Researcher: The target is a BolA family transcriptional regulator from Aliikangiella, possibly just one domain of it, and the binder is a nanobody.

Target sequence: MSTNTIDNQQRIERMTDLLNQSLAPTKLEIIDDSHLHAGHAGAKSGKGHFTVIIQSGQFEGLGRVKQQQLVYQALGDMMQTDIHALVIKIT

Starting nanobody: QVQLVESGGGLVQAGGTLKLSCAASGSTSGIINMAWYRQAPGKQRELVASINKYGFTIYADSVKGRFTISKDNAENTLYLRMNSLKPEDTAVYYCKATTARNYRAYNYWGQGTQVTVSS

Where do they meet?

Modeller: Mainly along a target helix carrying Q9, E13, T16 and N20, and the neighbouring strand from L28 to D32. The nanobody's CDR3 loop pairs with that strand, backbone to backbone, while CDR1 and CDR2 meet the helix. Numbering is sequential along each chain and follows no antibody scheme. All structures and binding changes here are computed predictions, not measurements.

Researcher: What does the first trial, Y103Q, do?

Modeller: It is predicted to bind far worse than the start. In CDR3, Y103 rests against target Q9 and D32 and hydrogen-bonds to both through its backbone. Glutamine leaves the nanobody without a reliable placement, perhaps because the ring helps seat the loop.

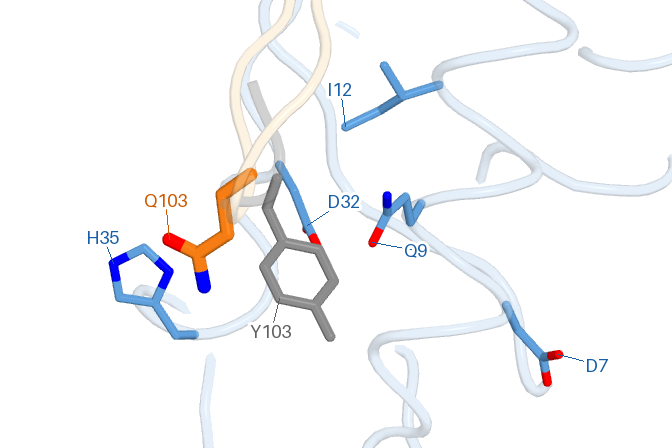
Y103Q near target Q9 and D32, with the old side chain gray, the new one orange and target residues blue. The close-ups each come from a single predicted structure, whose polar contacts are dashed; a bond that most other predictions lack is treated as absent in the text.

Researcher: And Y106N, further along CDR3?

Modeller: Predicted binding is about the same, so the mutation is not kept. Y106 lies against target E29 and hydrogen-bonds to it, whereas asparagine only grazes L28 and E29. The tyrosine's contacts seem dispensable.

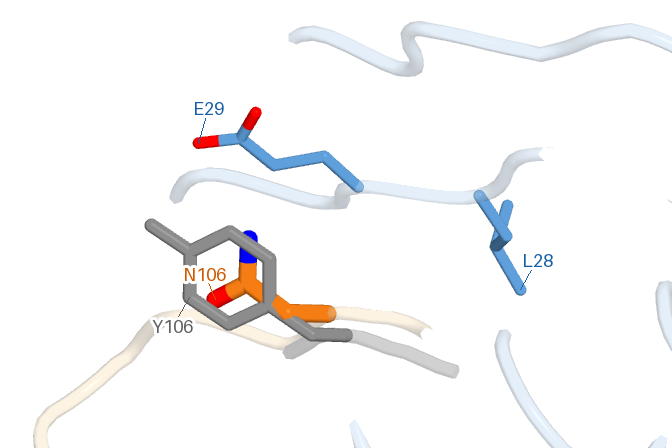
Y106N beside target L28 and E29.

Researcher: What about R104K?

Modeller: The modelled interaction is essentially unchanged, and arginine stays. Lysine still leans on target I31 but loses the salt bridge to E29, and binder Y106 loses its hydrogen bond there too. That charge pair apparently adds little.

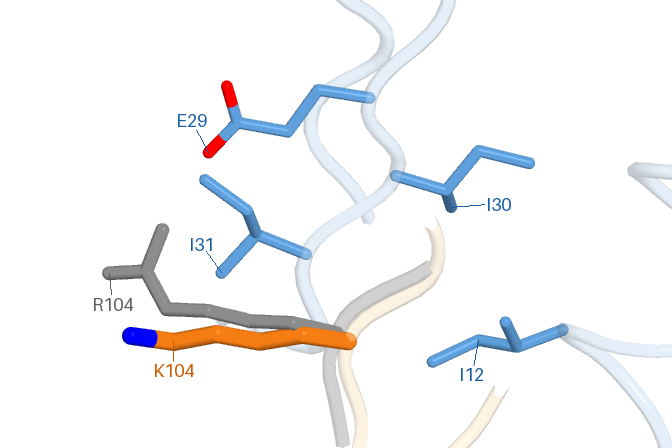
R104K with target E29 and I31.

Researcher: How does A105L fare?

Modeller: It is far less likely to bind, by the model. A105 sits midway along the paired stretch of CDR3, its backbone bonded to that of target I30. Leucine yields no dependable complex; its bulk may hold the strands apart.

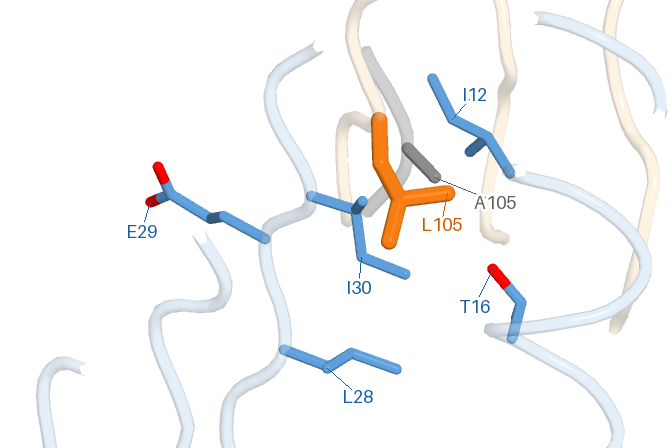
A105L among target I12, T16, L28 and I30.

Researcher: What happens with Y103L?

Modeller: The modelled interaction gets weaker. Leucine keeps the backbone bonds to target Q9 and D32 but trades packing against Q9 for T5, while binder Q44 gains contact with target Q58. These additions apparently do not make up for the ring.

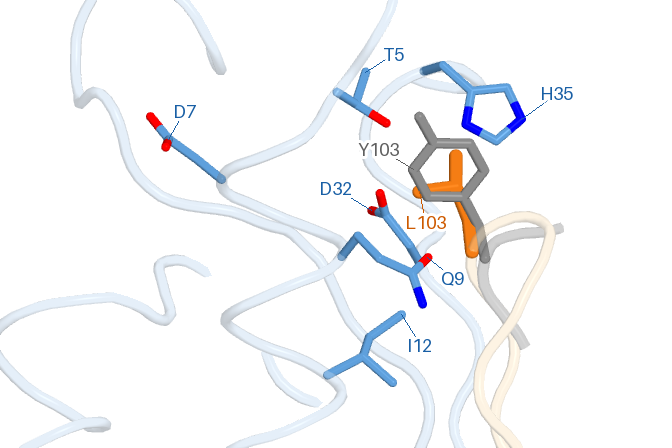
Y103L near target T5, Q9 and D32.

Researcher: And its neighbour, with N102K?

Modeller: That is predicted to bind much worse. N102 only brushes target Q9, yet the longer, positive lysine leaves the binding arrangement uncertain. The contacts don't explain this loss.

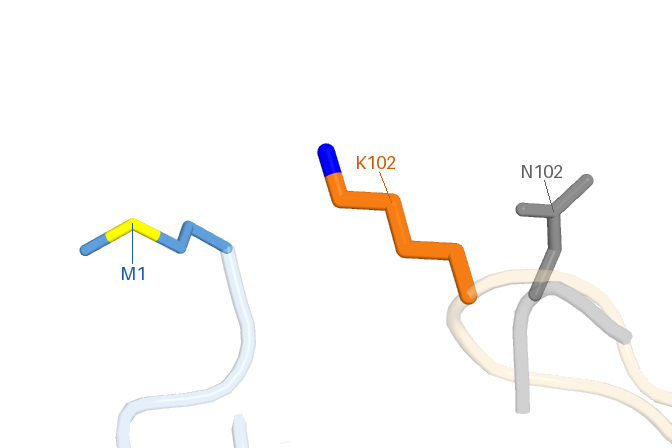
N102K with target M1.

Researcher: What does Y103N give?

Modeller: A design less likely to bind, by the model. Asparagine retains the pairing and packing with target D32, and binder Q44 picks up target Q58. But position 103 loses its hold on Q9, which may loosen this end of the loop.

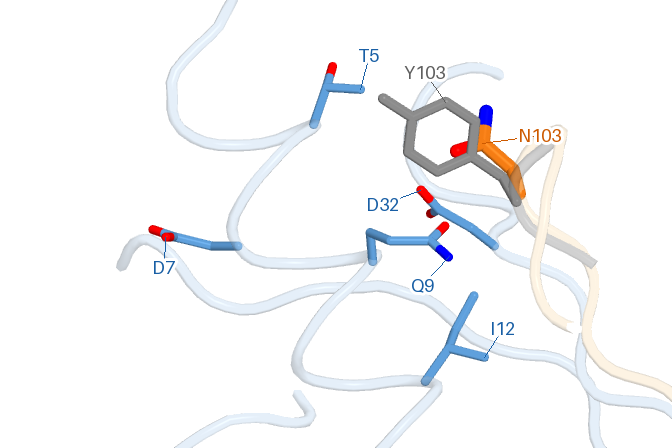
Y103N beside target Q9, I12 and D32.

Researcher: How about N107D?

Modeller: The modelled interaction gets far weaker. N107, in CDR3, links helix and strand, hydrogen-bonding to target N20 and pairing with the backbone of L28. Aspartate gives no trustworthy placement. It has a similar shape but is charged and lacks the amide's hydrogen-bond donor, which N20 may need.

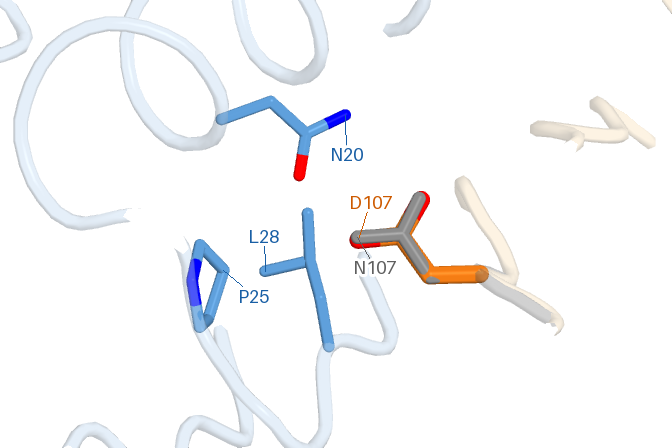
N107D laid onto the earlier design's pose, with target N20, P25 and L28.

Researcher: What does N33R do in CDR1?

Modeller: It makes binding much less likely, by the model. N33 just reaches target D17, so arginine might seem to offer a salt bridge, but no convincing complex emerges. Crowding is possible, though so light a contact cannot establish the cause.

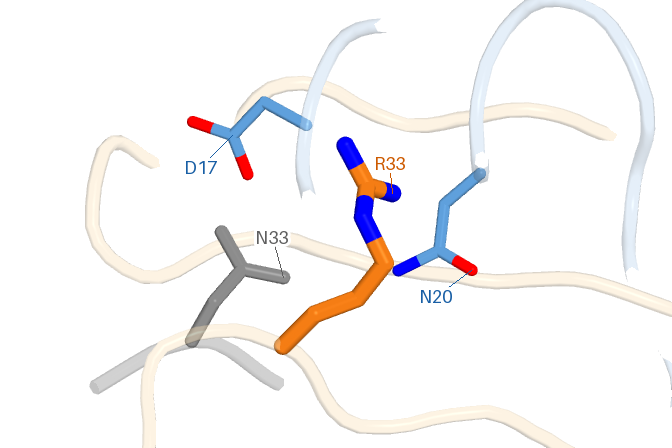
N33R near target D17 and N20.

Researcher: And Y103S?

Modeller: Predicted binding is far worse. Serine has a hydroxyl but no ring to lay against target Q9 and D32, and the nanobody's position becomes unreliable.

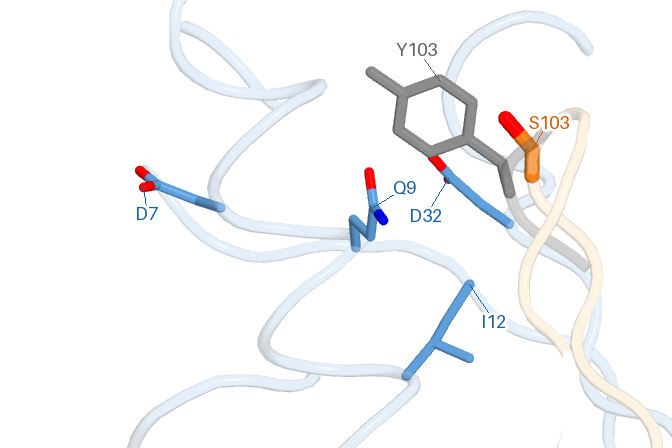
Y103S with target D7, Q9 and D32.

Researcher: What comes of A105V?

Modeller: The modelled interaction weakens sharply, with no settled arrangement. Valine is smaller than leucine and generally suits strands, so this suggests that even modest extra bulk disturbs the pairing with target I30.

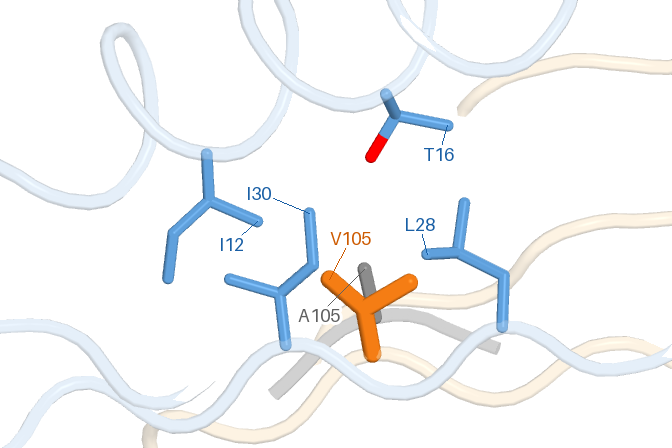
A105V among target I12, T16, L28 and I30.

Researcher: And A105E at the same position?

Modeller: It too is predicted to bind far worse and cannot be placed reliably. Glutamate would bring both length and charge next to the target's hydrophobic I30. Size is the simplest explanation it shares with leucine and valine.

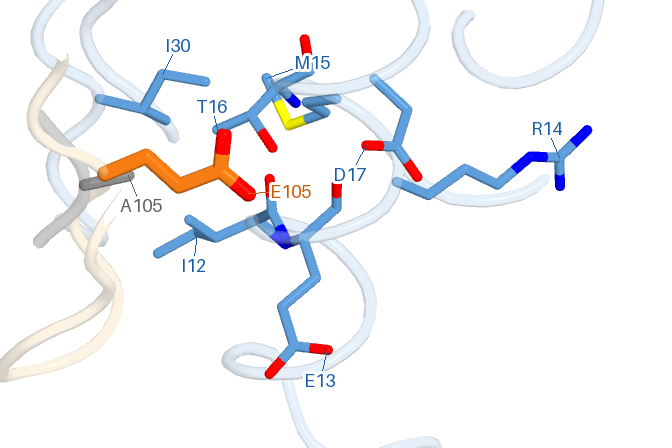
A105E laid onto the earlier design's pose, near target I12, T16 and I30.

Researcher: How does Y103M do?

Modeller: By the model, it is much less likely to bind. No clear docking emerges, so a flexible hydrophobic chain seems a poor substitute for the ring against target Q9 and D32.

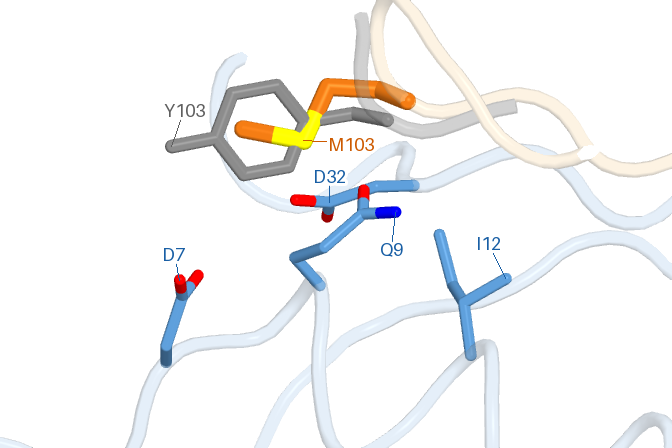
Y103M beside target Q9, I12 and D32.

Researcher: What about A100L in CDR3?

Modeller: It is predicted to bind worse, so the start remains the best design so far. Leucine presses against target Q9 and I12 but gives up alanine's backbone bond to Q9. Binder N33, L47 and Y103 gain contacts with target D17, Q21 and H35 respectively, while binder T98 loses its hydrogen bond to N20. The lost bonds may matter more than the added contacts.

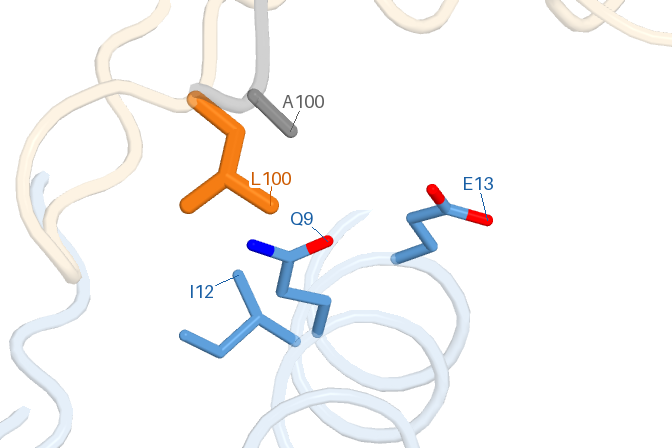
A100L with target Q9, I12 and E13.

Researcher: What does Y103G do?

Modeller: The modelled interaction gets stronger, making this the best design so far. Glycine keeps the backbone pairing with target D32 while shedding the ring's packing and the bond to Q9, so those contacts don't explain the gain. Since every other replacement fared worse than tyrosine, even small serine, I would infer that glycine's unusual backbone freedom eases the loop into place and outweighs what the ring offers.

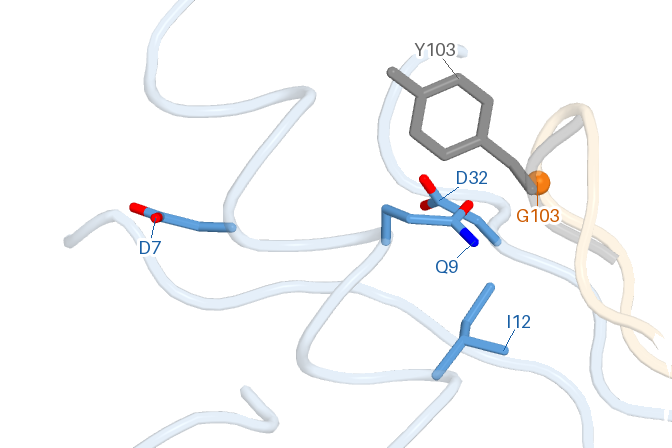
Y103G near target Q9, I12 and D32.

Researcher: With Y103G carried forward, what does I32N do?

Modeller: It is about as likely to bind, by the model, and is not kept. In CDR1, I32 rests on target E13. Asparagine preserves that and adds hydrogen bonds to D17 and the E13 backbone. Binder Y37 shifts its bonding from the backbone of target N20 to A24 and P25, and binder Q44 bonds to target E60. However, binder K96 and N107 lose their hold on N20, so gains and losses may cancel.

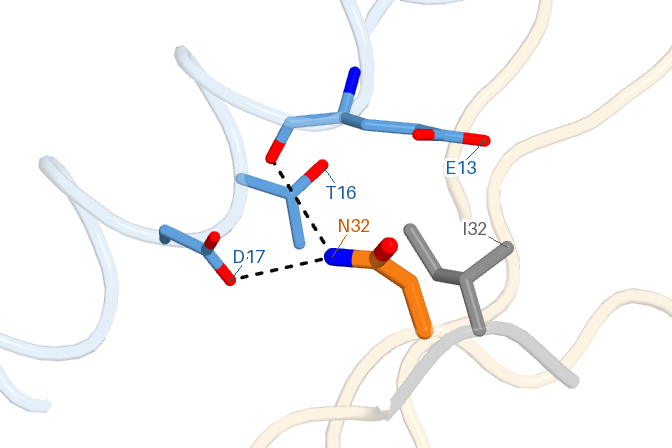
I32N beside target E13, T16 and D17.

Researcher: And K53Y in CDR2?

Modeller: It is predicted to bind far worse than the best design so far. K53 forms a salt bridge with target E13, which neutral tyrosine cannot replace, and the complex becomes uncertain. This charge pair may be an anchor, though the ring's bulk could also hurt.

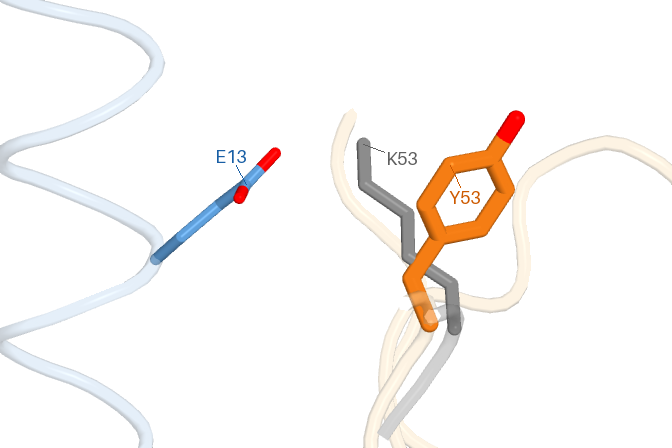
K53Y laid onto the earlier design's pose, with target E13.

Researcher: How does R104Y fare?

Modeller: It is predicted to bind better and is kept alongside Y103G. Tyrosine exchanges the salt bridge with target E29 for a hydrogen bond and lies across both E29 and I31. Binder A105 gains packing against target I30, while Y106 loses its bond to E29. Since lysine made little difference here, the likely benefit is a flat ring covering the strand, with positive charge unnecessary.

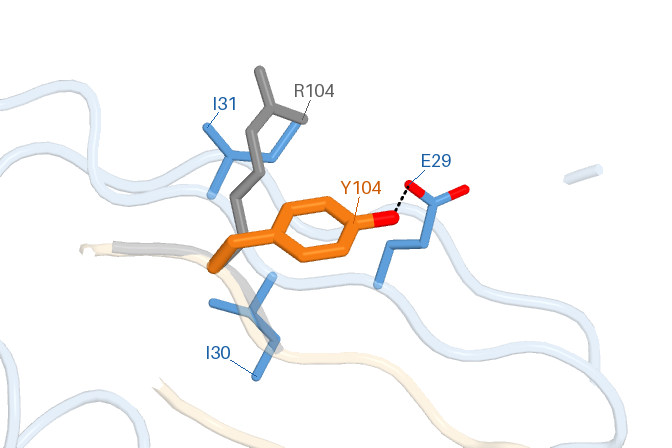
R104Y with target E29, I30 and I31.

Researcher: Which design is best overall?

Modeller: Y103G+R104Y, which is predicted to bind far better than the start.

Its sequence: QVQLVESGGGLVQAGGTLKLSCAASGSTSGIINMAWYRQAPGKQRELVASINKYGFTIYADSVKGRFTISKDNAENTLYLRMNSLKPEDTAVYYCKATTARNGYAYNYWGQGTQVTVSS

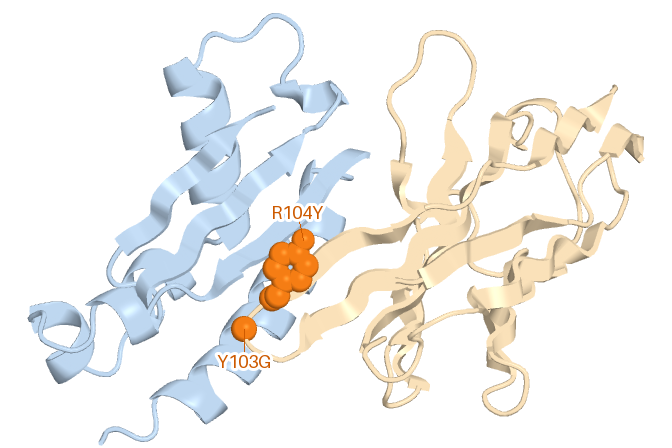
The whole final complex, with the target pale blue, the binder pale orange and Y103G+R104Y as orange spheres.

Researcher: So what does this target want from a binder?

Modeller: The predictions favor a CDR3 that pairs with the target's strand, joining the backbones of binder 103, 105 and 107 to target D32, I30 and L28. Among the residues tried, they prefer glycine at 103, with tyrosine second, an aromatic tyrosine at 104, small alanine at 105 and neutral asparagine at 107. On the helix, they favor positive K53 facing target E13, T98 and N107 hydrogen-bonding to N20, and the A100 backbone bonding to Q9. Binder positions 32 and 106 each tolerate asparagine.

They disfavor larger side chains at 100 and 105, long positive ones at 33 and 102, aspartate at 107, tyrosine at 53, and the other polar or aliphatic replacements tried at 103. Extra contacts alone do not improve predicted binding; side chains that let the backbones pair comfortably seem to matter more.